The surface this nanobody covers is a patch of helices and neighbouring loops, where oily side chains sit among charged ones. It belongs to a HigA-family addiction module antidote protein from Oceanospirillaceae, and the sequence may represent just one domain.

The target: MQILANAPSVGDIIHELYLKPTHLSVEGAAELCGIPLEQFQRILDGSETIGYELSYKLAQGFKTSYTFWLHLAQDHQTESVTHTEPTSQDDSDVSN

The starting nanobody: QVQLVESGGGVVQAGGSLRLSCAASGSTSNILYMAWYRQAPGNVRRLVAAIILSQGLINYEDSVRGRFTISRDNAENTVSLQMNSLKPEDTAIYYCNVLSRRRSSSDKESSWGQGTQVTVSS

Every structure and outcome here is a computer prediction, untested by experiment. Residues are numbered sequentially along each chain, without an antibody numbering scheme. Mutations are always in the binder, and each variant is built on and compared with the current lead, initially the starting nanobody.

Q: Binder I58, in CDR2, only grazes target F68. How would I58->T change the predicted interaction?

A: It likely wouldn't change it. Threonine brushes F68 just as lightly, so the position seems to contribute little.

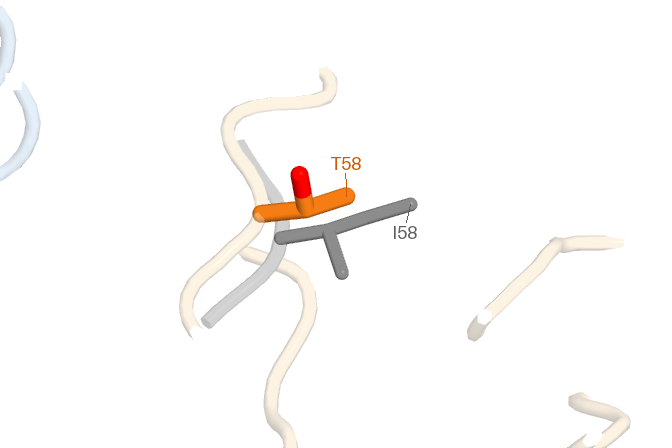
I58->T, with no target residue near enough to draw; close-ups show old side chains in gray, new ones in orange and target residues in blue. Here and below, any dashes link polar atoms that lie close in one sampled model; the text follows the consensus of the predictions, so the two can differ.

Q: Next door, N59 hydrogen-bonds to target Y18 and rests against T64 and F68. Would N59->Y strengthen the binder's grip?

A: No, the predicted grip is far weaker. The complex can no longer be modelled reliably, so the new contacts are unknown. The ring may be too bulky for this spot.

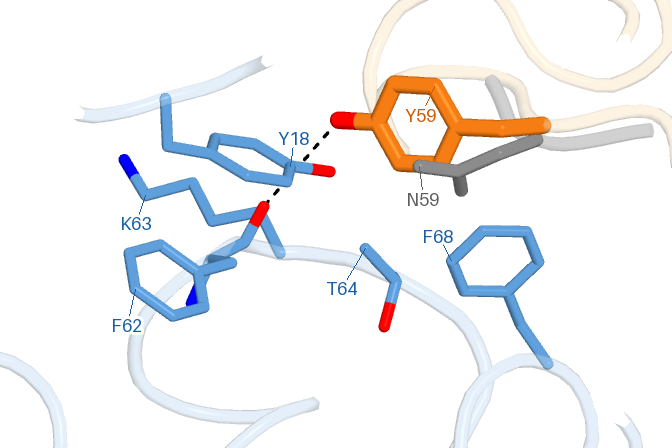
N59->Y with target Y18, T64 and F68.

Q: In CDR2, S54 touches target N6, and L57 lies against H71 and L72. Is S54->M/L57->P expected to increase affinity?

A: No, little change is expected. Proline keeps leucine's partners and adds F68, while methionine finds no lasting partner. Binder L53 picks up target A7, and binder Q55 loses D75. Gains and losses may cancel.

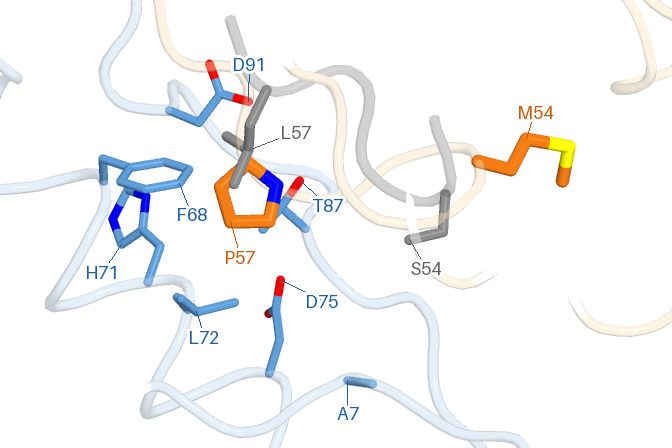
S54->M/L57->P with target A7, F68, H71, L72 and D75.

Q: Back at I58, on the fringe of target F68, how would I58->G change the modelled interaction?

A: It would likely stay much the same. Glycine lets go of F68, binder Q55 loses D75, and binder L57 loses H71 and L72. The contacts don't explain why this costs so little.

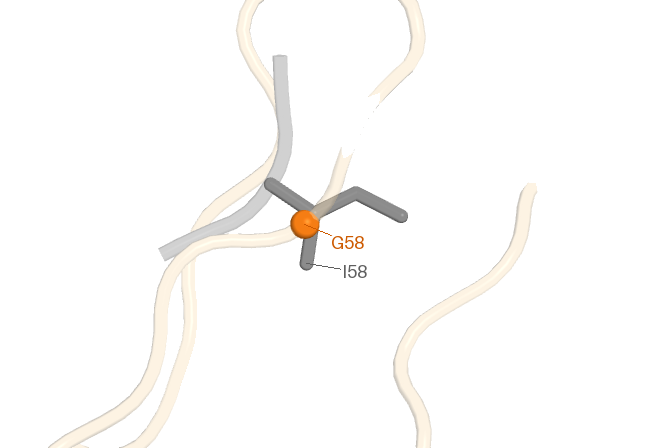
I58->G, with no target residue within drawing range.

Q: In CDR3, K108 leans against target D12 and forms a salt bridge with it. Would K108->N tighten the grip?

A: No, predicted binding stays roughly where it was. Asparagine only skims D12 and E16. The salt bridge appears dispensable, as is common where charges are exposed to water.

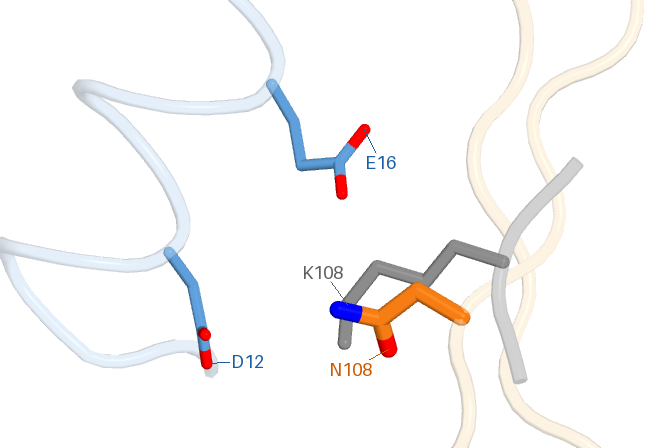
K108->N with target D12 and E16.

Q: Is K108->F, replacing that same partner of target D12, expected to increase affinity?

A: Yes, an increase is expected, and this becomes the current lead. The ring lies against both D12 and E16. Acidic side chains have nonpolar carbon stems, and covering those may be worth more than pairing with a charge.

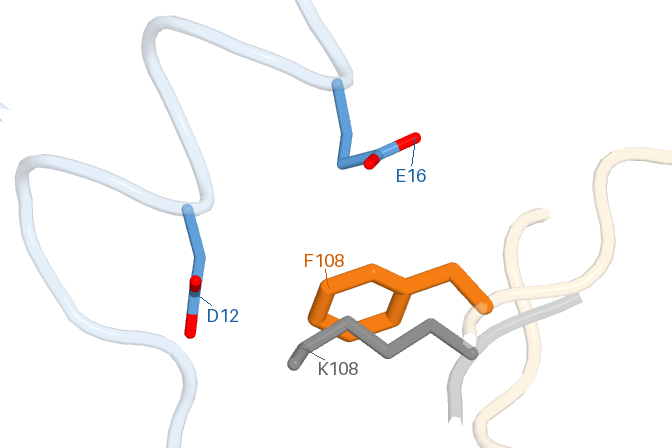
K108->F with target D12 and E16.

Q: Y33, in CDR1, presses against target E16 and L17 and hydrogen-bonds to the E16 backbone. How would Y33->S change the interaction?

A: It is predicted to strengthen it greatly, and the mutation joins F108 in the current lead. Serine only brushes L17, which now meets binder L99 instead of binder L47 and A50. Perhaps tyrosine was crowding the target helix, and removing it lets the surfaces settle together.

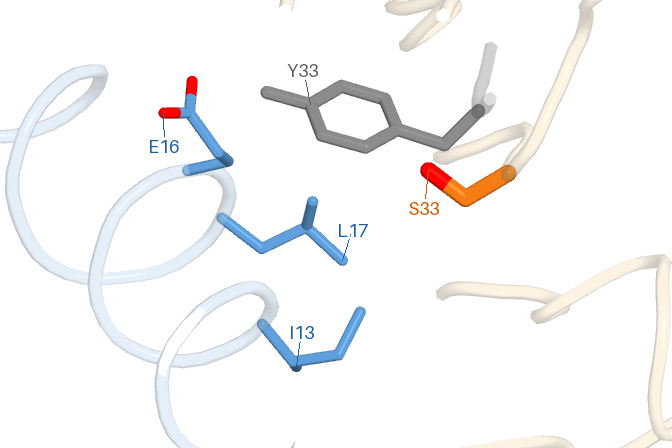
Y33->S with target I13, E16 and L17.

Q: Q55, in CDR2, contacts target A7 and D75. Would Q55->R strengthen the grip?

A: No, modelled binding holds about level, so the mutation is not kept. Arginine forms a salt bridge with D75 but leaves A7, and the binder repositions. Again, a charge pair brings no evident benefit.

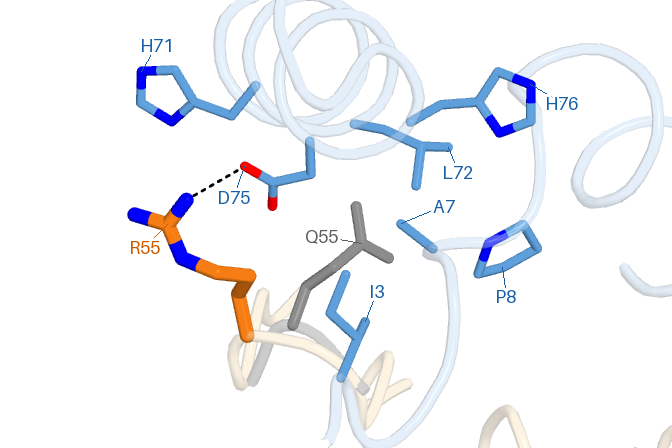
Q55->R with target A7, P8, L72 and D75.

Q: S29, in CDR1, has no consistent partner on the target. Is S29->D expected to raise affinity?

A: No, no real change is expected. Aspartate finds no partner either, which probably explains the indifference.

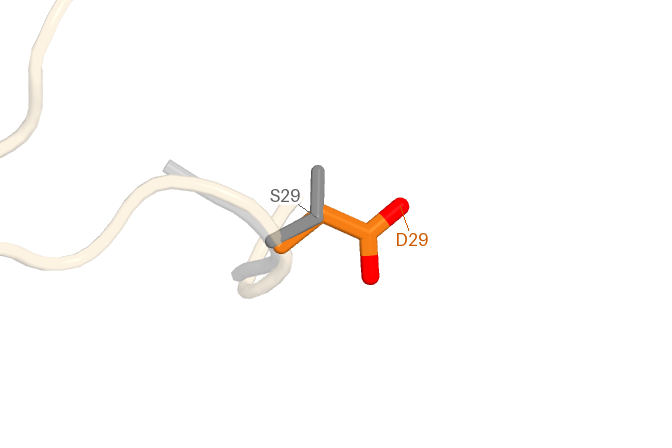
S29->D, with no target residue close enough to show.

Q: G56 makes no lasting target contact, while L57 now nestles against target F68, H71 and L72. How would G56->Q/L57->T change the interaction?

A: It is predicted to weaken it. Threonine retains only F68, glutamine engages nothing, and the binder sits differently. Either lost nonpolar contact or the loss of a flexible glycine could be responsible.

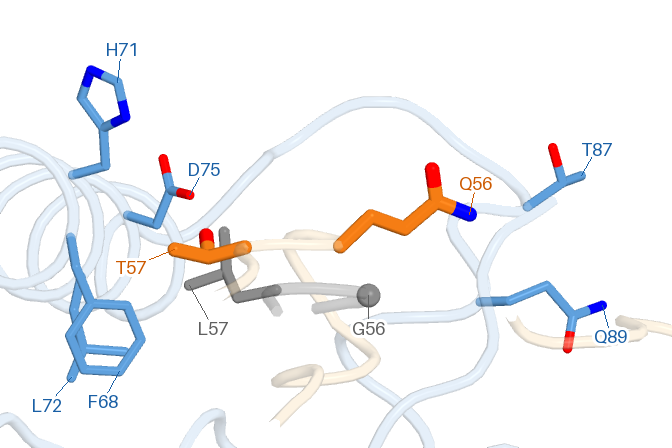
G56->Q/L57->T with target F68, H71 and L72.

Q: I58 skims target F68, and F108 covers D12 and E16. Would I58->D/F108->T strengthen the grip?

A: No, the predicted grip weakens. Aspartate still skims F68, while threonine trades the ring's packing for a hydrogen bond to E16. Earlier variants make losing the ring the likelier cause, though the new charge at 58 could contribute.

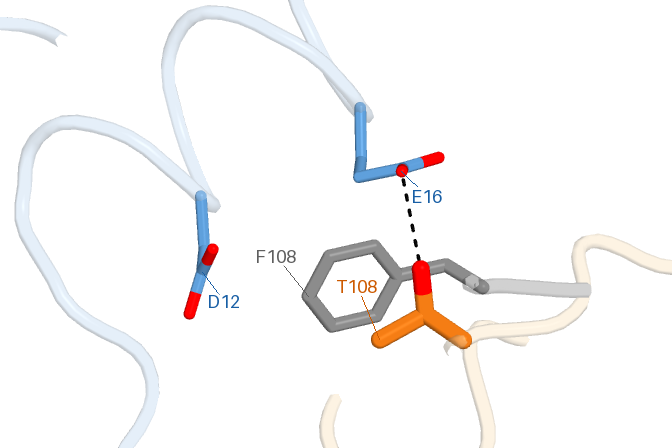
F108->T with target D12 and E16.

Q: With L57 set against target F68, H71 and L72, is L57->E expected to increase affinity?

A: No, a decrease is expected. Glutamate keeps F68 and H71, even hydrogen-bonding to the latter, but loses L72 and brings negative charge near target D75. Repulsion and poorer nonpolar packing plausibly outweigh the new bond.

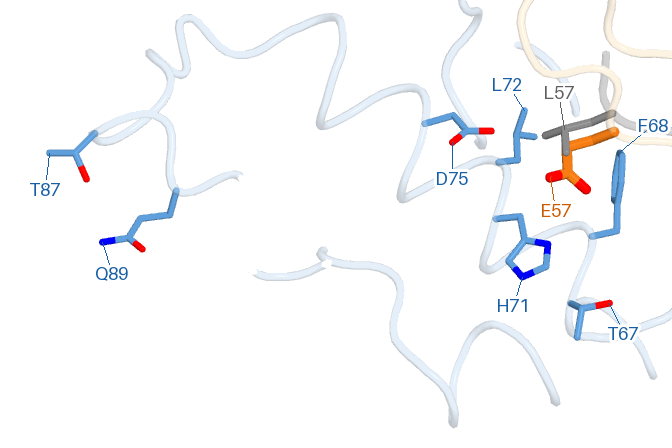
L57->E with target F68, H71, L72 and D75.

Q: S33 makes only glancing contact with target L17. How would S33->M change the interaction?

A: It would weaken it, according to the prediction. Methionine reaches I13 and L17, and binder I52 also gains I13, but binder L99 loses L17. Like tyrosine, a large residue here seems to keep L99 from its partner.

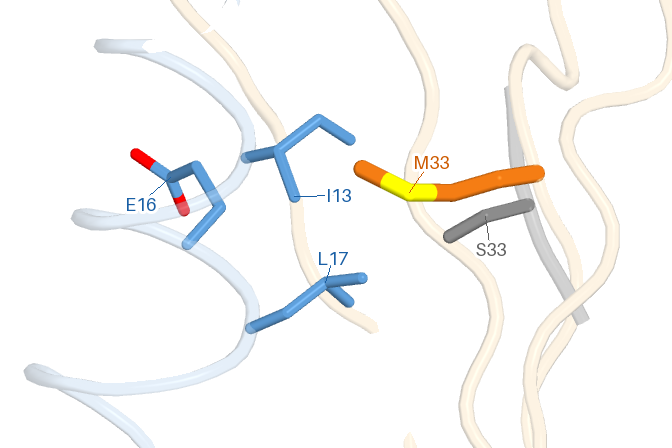
S33->M with target I13, E16 and L17.

Q: L32, in CDR1, has no regular target partner, and Q55 touches target A7 and D75. Would L32->V/Q55->R strengthen the grip?

A: Yes, predicted binding strengthens, and both mutations enter the current lead. The binder reseats itself, with V32 against target P8 and I52 reaching I13. R55 touches D75 without a salt bridge. Since Q55->R alone made little difference, valine probably matters, although it may need the arginine alongside.

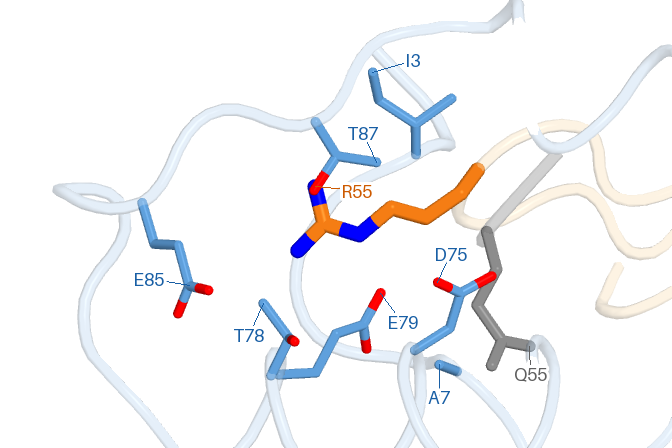
Q55->R with target A7, D75 and E79.

Q: N59 still hydrogen-bonds to target Y18 and contacts T64 and F68. Is N59->E expected to increase affinity?

A: No, it is expected to stay about the same. Glutamate keeps T64 and F68 and swaps the Y18 bond for bonds to the side chain and backbone of target S65, which loses its contact with binder R65. It looks like an even trade.

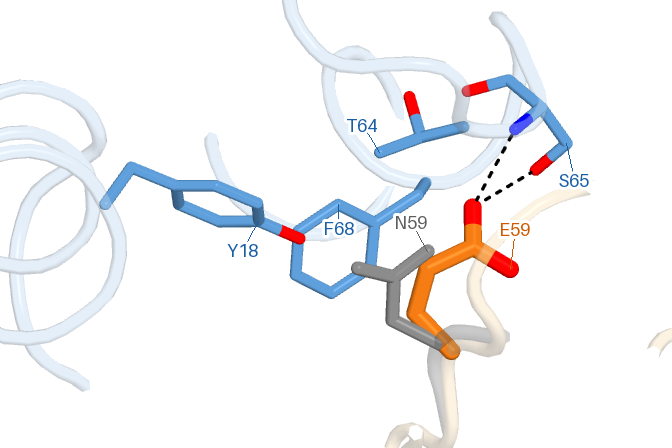
N59->E with target Y18, T64, S65 and F68.

Q: G56 remains without a target partner, and L57 meets target F68, H71 and L72. How would G56->L/L57->V change the interaction?

A: It is predicted to weaken it. The new leucine finds no partner, valine loses L72, and the binder moves. Valine may be too short, but replacing the glycine could also strain the loop.

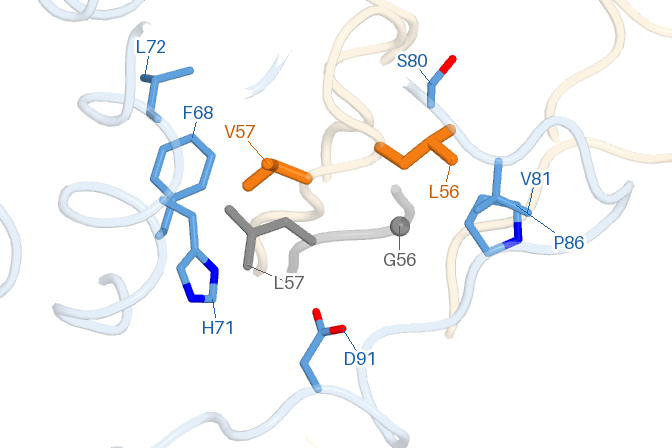
G56->L/L57->V with target F68, H71 and L72.

The best design overall carries L32->V/Y33->S/Q55->R/K108->F. Its interface is modelled with confidence, and it is predicted to bind far better than the start.

Its sequence: QVQLVESGGGVVQAGGSLRLSCAASGSTSNIVSMAWYRQAPGNVRRLVAAIILSRGLINYEDSVRGRFTISRDNAENTVSLQMNSLKPEDTAIYYCNVLSRRRSSSDFESSWGQGTQVTVSS

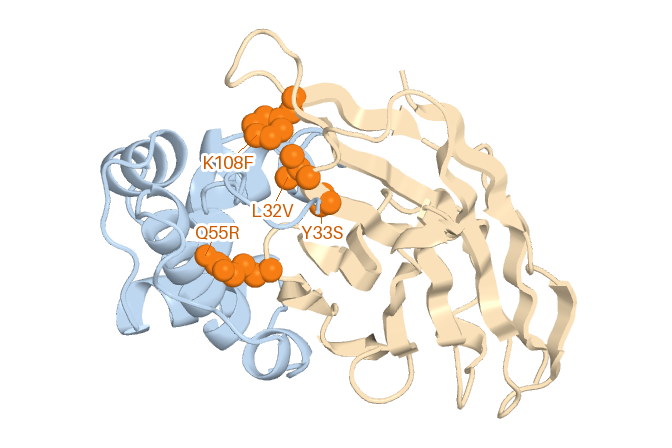
The final complex, with the target in pale blue, the binder in pale orange and the mutated side chains as orange spheres.

So what does this target want? The predictions favor close nonpolar packing over added charge pairs. That means an aromatic ring at binder 108 across target D12 and E16, and a small residue at 33, apparently leaving L99 room to reach L17. Valine at 32, tested only alongside R55, meets target P8, while binder I52 spans P8, I13, F68 and L72. The framework, never varied here, contributes too: Y37, L47 and W112 cover target L17, Y18 and P21.

At binder 57, the predictions favor a nonpolar residue that reaches target F68, H71 and L72, such as leucine or perhaps proline. At 59 they favor a slender polar one that can hydrogen-bond to target Y18 or S65. Positions 29 and 58 look tolerant. The things to avoid are bulk at 33, tyrosine at 59, negative charge at 57 near target D75, and replacing G56 while shortening L57.